A surface that mixes charged and nonpolar groups poses a double problem: a binder must cover the nonpolar parts while compensating any polar group that it strips of water. The site on the group-specific protein of the Bacillus cereus group was such a surface, with methionine, valine and aromatic side chains among polar helical residues, next to an acidic loop.

The target sequence was: MLYKNLNWTLQRSIRMCVRRTMVTLLNNADYRFLEEGVSIVTDSFVCQVVADMMEERSFQGWSQFDFEIDDVEMKELIQKIEHSMRKRNSTLKQRNYYRRLLIDLRLNEDIPTDYLYMKKRLREMQAVKKELKRKEMEKKPATFTEIQKLKKM

The starting binder was a nanobody, numbered sequentially rather than by an antibody scheme: QVQLQESGGGLVQPGGSLRLSCSASGSSLSGNPVGWYRQALGKQRELVANIRGSGSTDYIDSVKGRFTISRDNAKNMVYLQMNSLKPEDTAVYFCNAFVYSPSSPRSLRVYWGQGTQVTVSS

All structures and outcomes described here were computed predictions, untested by experiment. Each mutant was compared with the baseline, the best design up to that point.

The first mutant combined P33→V, D58→K and R109→Q. P33, in CDR1, had rested on target M54 and F59. D58, in CDR2, had formed a salt bridge with target R57 and a hydrogen bond with Q60, and R109, in CDR3, had lain against target E68. With these mutations, the predicted complex was weaker. V33 and Q109 kept their predecessors' partners, but K58 only grazed target Q60. Replacing an ion pair with like charges was a plausible cause, although that mutation was not isolated.

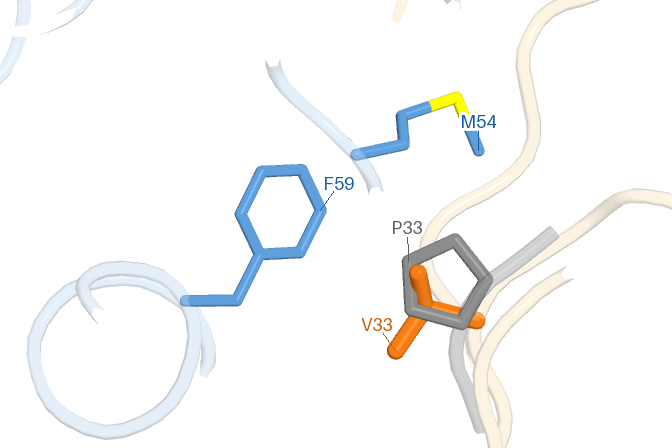
P33→V, with the old side chain in gray, the new one in orange, and target M54 and F59 in blue. Only one of the repeated predictions is pictured each time, with dashes for its possible hydrogen bonds; the description keeps to bonds found in a majority of the models.

G53→P replaced a CDR2 glycine whose backbone had hydrogen-bonded to target E55. Against the baseline, it was predicted to win on binding, and it was carried forward. Proline, which has no amide hydrogen, gave up the bond but settled against target M54 and E55. Added surface contact and a stiffer loop probably outweighed that loss.

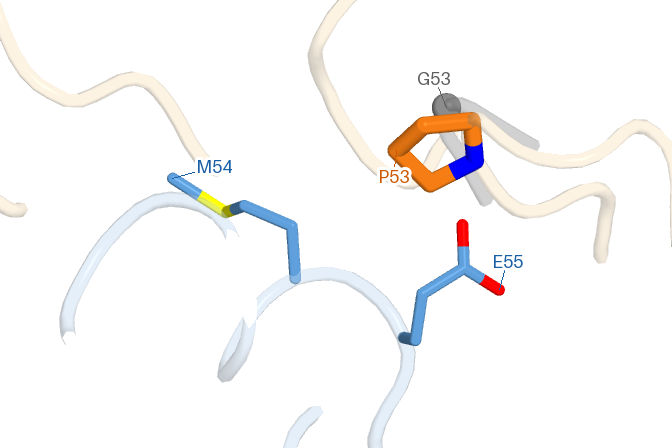
G53→P beside target M54 and E55.

Y100→R and S107→I were paired in CDR3. Y100 had touched target V50 and hydrogen-bonded to D71, while S107 had contacted target E68 and D70, hydrogen-bonding to the former. This mutant was expected to bind far less avidly than the baseline. R100 lay along target V50, A51 and M54, I107 met target D70 and D71, and binder R106 lost its backbone bond to target D71. A charge in nonpolar surroundings may have been costly, as may the disturbed backbone pairing.

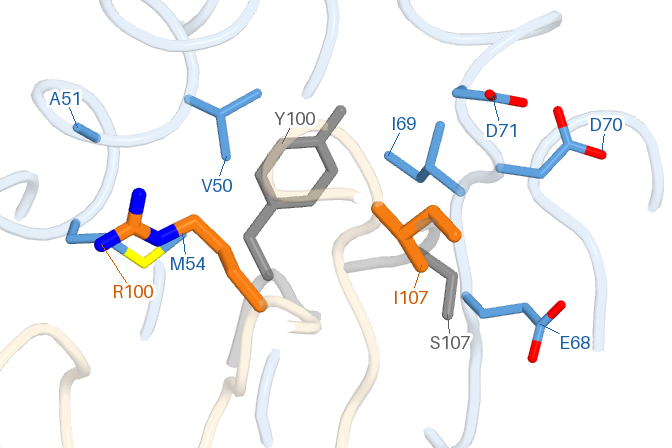
Y100→R and S107→I among target V50, A51, M54 and E68 to D71.

Another mutant joined R52→A and P102→W with S107→I. R52, in CDR2, had held target E55 by a salt bridge and a hydrogen bond to its backbone, despite the like charge of target R57 nearby. P102 had no stable partner, and S107 had adjoined target E68 and D70. The predicted effect on binding was strongly negative. W102 reached target C47 and A51, and I107 stayed on the acidic loop. A52 still touched target E55 but made neither polar bond, a possible source of the loss.

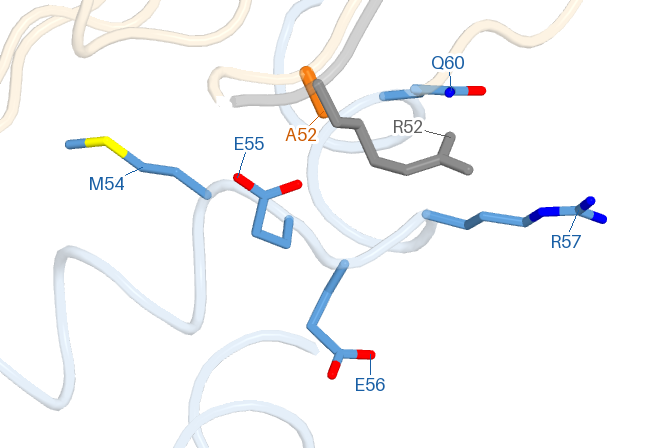
R52→A near target E55, R57 and Q60.

P53→T, F98→L and R106→Q came together. P53 had covered target M54 and E55, F98 of CDR3 had nestled among target F59, W62, S63 and F67, and R106 had paired its backbone with that of target D71. Modelled binding trailed the baseline by a wide margin. T53 hydrogen-bonded to target E55 and Q106 preserved the pairing, but L98 reached only target F59. Leucine was probably too small for the aromatic pocket, though losing the proline may also have mattered.

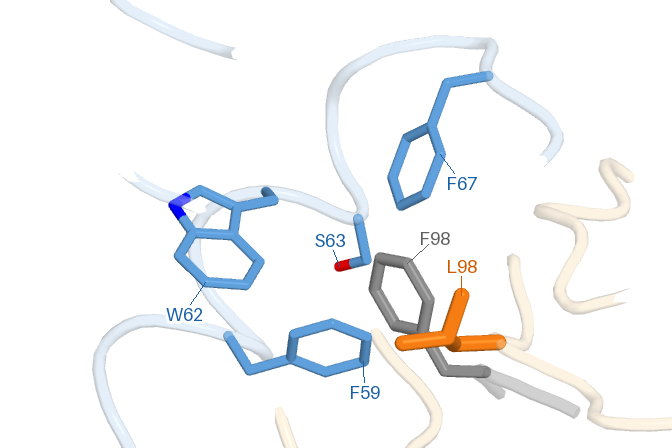
F98→L amid target F59, W62, S63 and F67.

P33→A, R52→G and P53→G trimmed three side chains that had together covered target M54, E55 and F59. Once they were introduced, the computed complex was weaker. A33 retained only target F59, G52 merely brushed target M54 and E55, and G53 regained its backbone bond to target E55. Thinner coverage and a more flexible CDR2 were reasonable explanations.

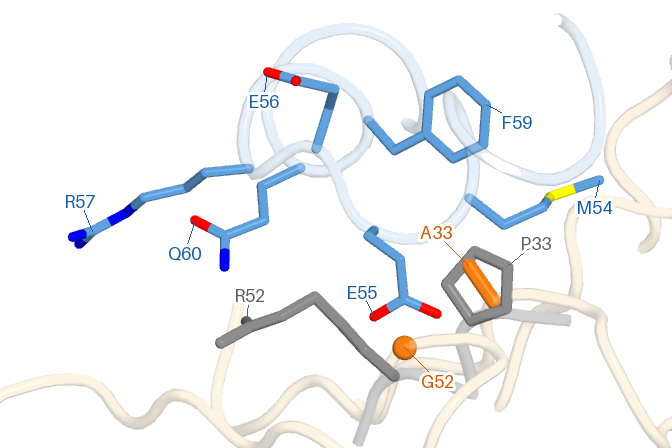
R52→G and P33→A near target M54, E55, R57 and F59.

R52→A and S107→I were then made as a pair, replacing the arginine bonded to target E55 and the serine bonded to target E68. The pair was predicted to lose heavily to the baseline on binding. Both new residues stayed against those glutamates without polar bonds, and binder D58 lost its hydrogen bond to target Q60. The earlier large loss therefore had not required P102→W, but this comparison could not separate the other two mutations.

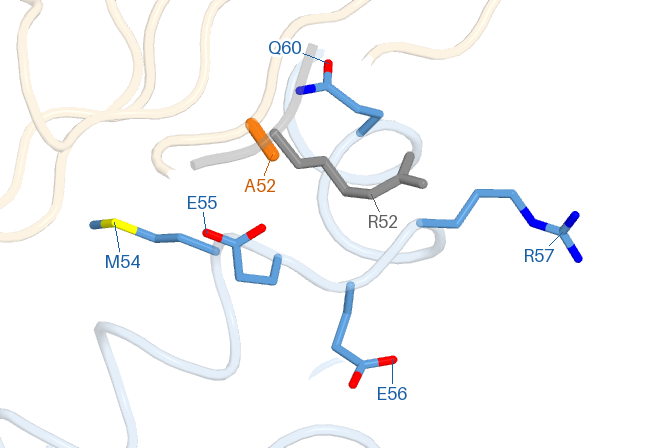
R52→A with target M54 to R57 and Q60.

N50→T altered a CDR2 residue that had only skimmed target Q60. The mutant was expected to bind about as well as the baseline and was not retained. T50 pressed against target Q60 and hydrogen-bonded to it. The new bond may simply have repaid the cost of displacing water from the two polar groups.

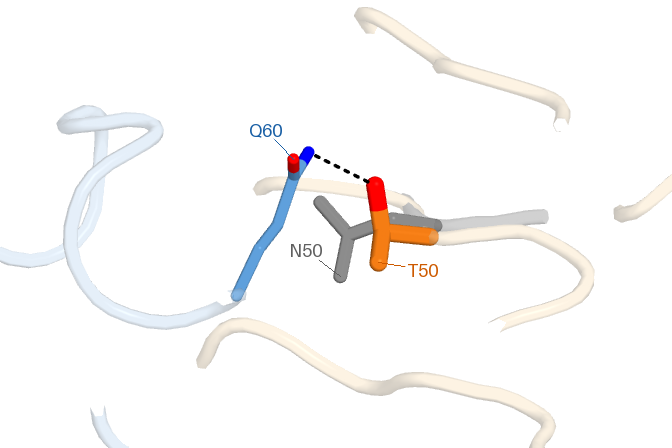
N50→T beside target Q60.

F98→W was combined with S101→N. F98 had occupied the pocket of target F59, W62, S63 and F67, whereas S101 had no lasting contact. The computed effect on binding was positive, and both mutations entered the baseline. W98 kept the same neighbors and added hydrogen bonds to target S63 and the backbone of F59, while N101 remained unengaged. The indole, a larger ring system with a hydrogen bond donor, seemed the likelier contributor, but it was not tested alone.

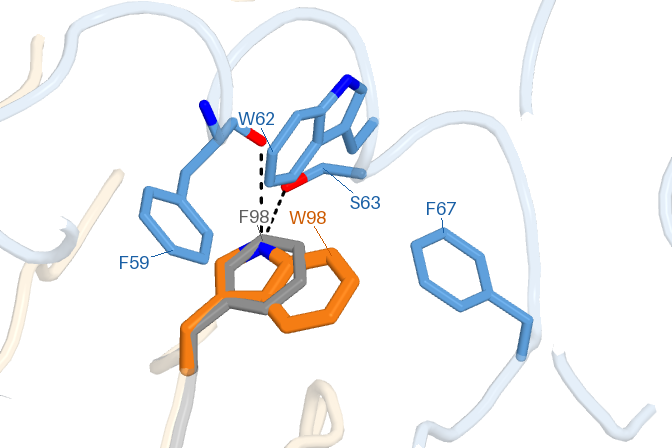
F98→W amid target F59, W62, S63 and F67.

V99→S and S107→I changed a valine that had grazed target M54 and a serine that by now touched only target D70. Predicted binding resembled that of the baseline, which was left unchanged. S99 remained marginal, and I107 spanned target E68 and D70. Isoleucine was thus tolerated here, which cast suspicion on R52→A in the earlier pair, although the baseline had since changed.

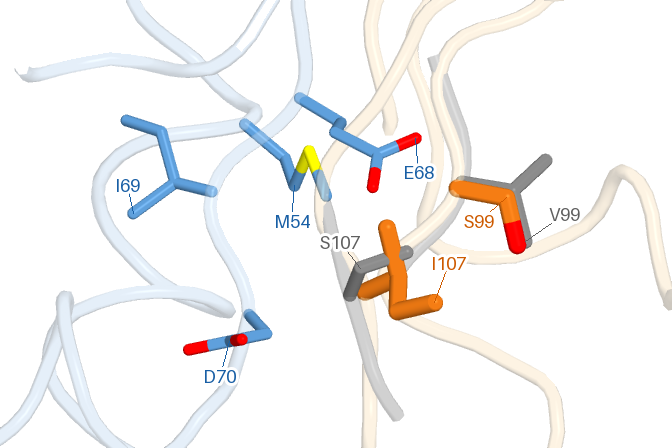
S107→I and V99→S with target M54, E68, I69 and D70.

N32→S accompanied D58→K. N32 had lightly touched target M54, and D58 had bonded to target R57 and Q60. With both mutations in place, the modelled complex was weaker. S32 had no stable contact, and K58 kept a hydrogen bond to target Q60 but no salt bridge. Framework Y37 also lost a bond to the target Q60 backbone. Both mutants bearing K58 had now fared worse, consistent with a preference for an acid opposite target R57.

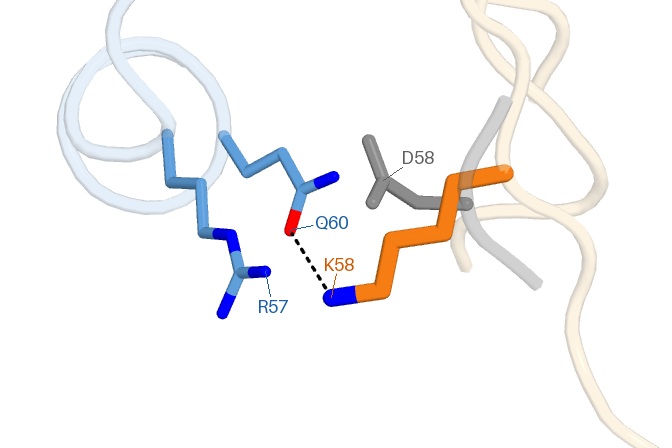
D58→K beside target R57 and Q60.

P33→T and R52→D replaced the proline on target M54 and F59 and the arginine lying against target E55 and R57. Against the baseline, this mutant lost by a large margin in predicted binding. It could not be placed reliably on the target, so no new contacts could be assigned. Repulsion between D52 and target E55 was chemically plausible but remained conjecture.

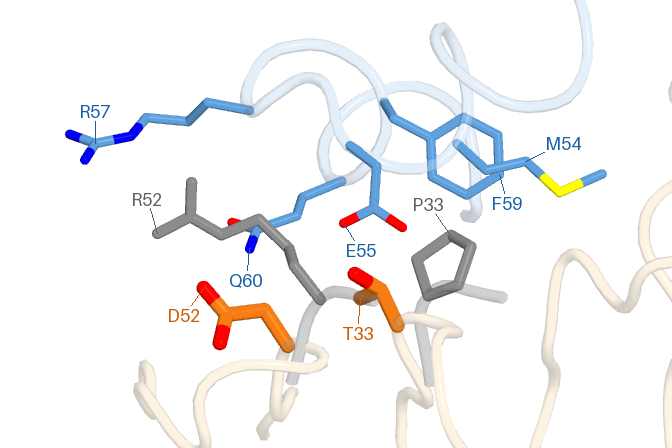
R52→D and P33→T with target M54, E55, R57 and F59.

V99→S and S107→I were next combined with P102→W. V99 had skimmed target M54, S107 had touched target D70, and P102 had lacked a partner. The mutant was expected to bind more avidly than the baseline, and all three mutations were kept. Because the other two had tied without it, P102→W appeared to make the difference. Yet W102 made no persistent contact, so its own interactions did not explain the gain. The effect may have been indirect: binder N50 gained a hydrogen bond to target Q60, R52 a salt bridge to target E55, and Y100 a contact with target V46.

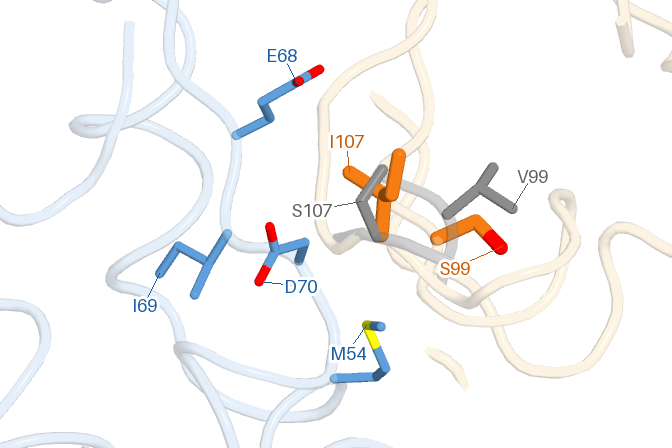
S107→I and V99→S near target M54 and E68 to D70.

R52→Y exchanged the arginine that had paired with target E55 while sitting close to target R57. Its predicted effect on binding was neutral, and arginine stayed. Y52 lay against both target residues. A positive charge was evidently dispensable, perhaps because the broad ring and relief from repulsion offset the lost salt bridge.

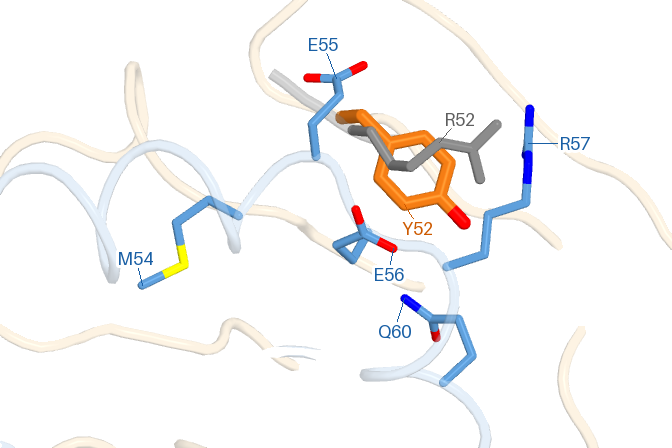
R52→Y near target E55, R57 and Q60.

P53→G and D58→P removed the ring on target M54 and E55 and the carboxylate bonded to target R57 and Q60. Computed binding trailed that of the baseline. G53 made a backbone bond to target E55, and P58 had no stable partner. New salt bridges from binder R106 to target D43 and D71 apparently could not compensate for the losses around CDR2.

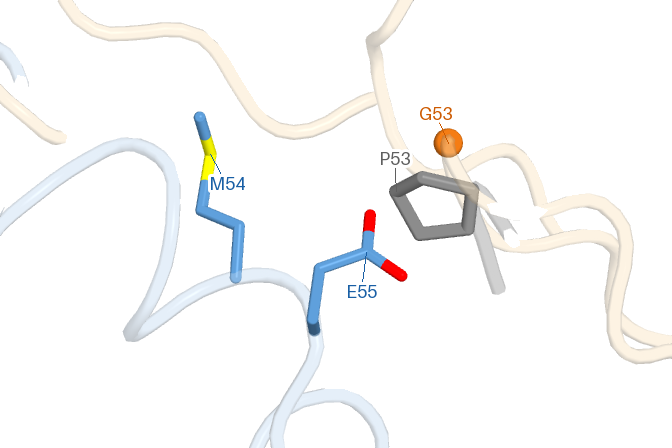
P53→G beside target M54 and E55.

P53→V, R106→I and L108→Y were made together. P53 had rested on target M54 and E55, R106 on target C47, and L108 on target F59, I69 and M74. This mutant was expected to bind far less avidly than the baseline. I106 and Y108 kept the backbone bonds to target D71 and I69, but Y108 left target F59 for V50, D70 and D71, and V53 made only a backbone bond to target E55. Binder R52 lost its salt bridge, and W98 its bond to the target F59 backbone. An oversized residue at 108 or the missing proline could have unsettled the fit.

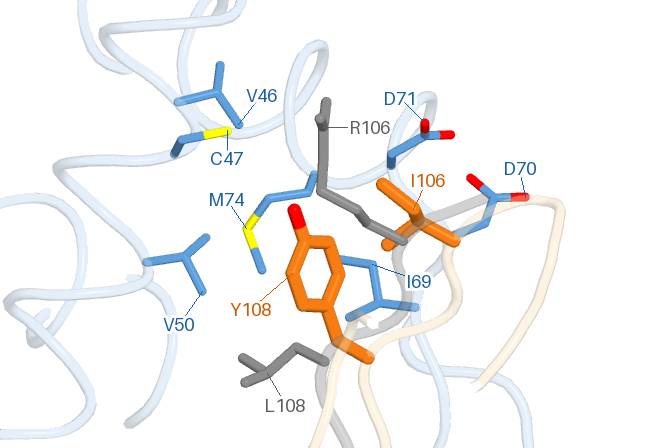
L108→Y and R106→I among target C47, V50, I69, D70, D71 and M74.

R52→E and Y100→K replaced the salt-bridge partner of target E55 and the ring covering target V46, V50, D71 and M74. When both were introduced, the predicted complex was far weaker, and no dependable binding geometry emerged. An acid facing an acid and a charge on a largely nonpolar patch were both credible liabilities, but there were no contacts to confirm either.

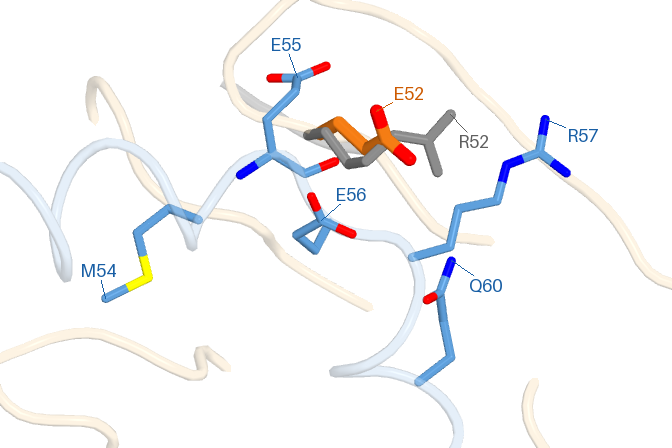
R52→E, laid onto the baseline's pose, near target E55, R57 and Q60.

The best design carried G53→P, F98→W, V99→S, S101→N, P102→W and S107→I. Its interface was confidently modelled, and its predicted binding far surpassed that of the starting nanobody.

Its sequence was: QVQLQESGGGLVQPGGSLRLSCSASGSSLSGNPVGWYRQALGKQRELVANIRPSGSTDYIDSVKGRFTISRDNAKNMVYLQMNSLKPEDTAVYFCNAWSYNWSSPRILRVYWGQGTQVTVSS

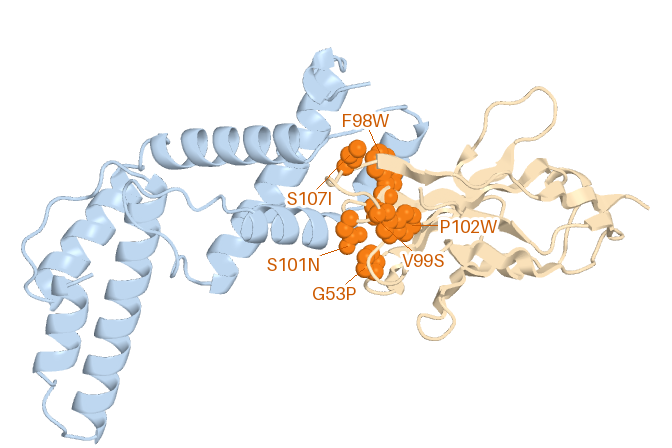
The final complex, with the target in pale blue, the binder in pale orange and the mutated side chains as orange spheres.

The predictions favored a binder with large aromatic residues in CDR3: tryptophan at 98 in the pocket of target F59, W62, S63 and F67, and tyrosine at 100 over target V46, V50 and M74. Binder residues 106 and 108 paired their backbones with target D71 and I69, with leucine at 108 fitting the adjoining nonpolar surface. Tryptophan at 102 helped in the company of S99 and I107, for no directly visible reason. In CDR1 and CDR2, the favored arrangement had prolines at 33 and 53 against target M54, a large residue such as arginine or tyrosine at 52 over target E55, and aspartate at 58 opposite target R57.

The predictions disfavored designs with small or acidic residues at 52, lysine or proline at 58, leucine at 98, a positive charge at 100 or tyrosine at 108. Each of these was seen only alongside other mutations, which made them cautions for design rather than separately established rules.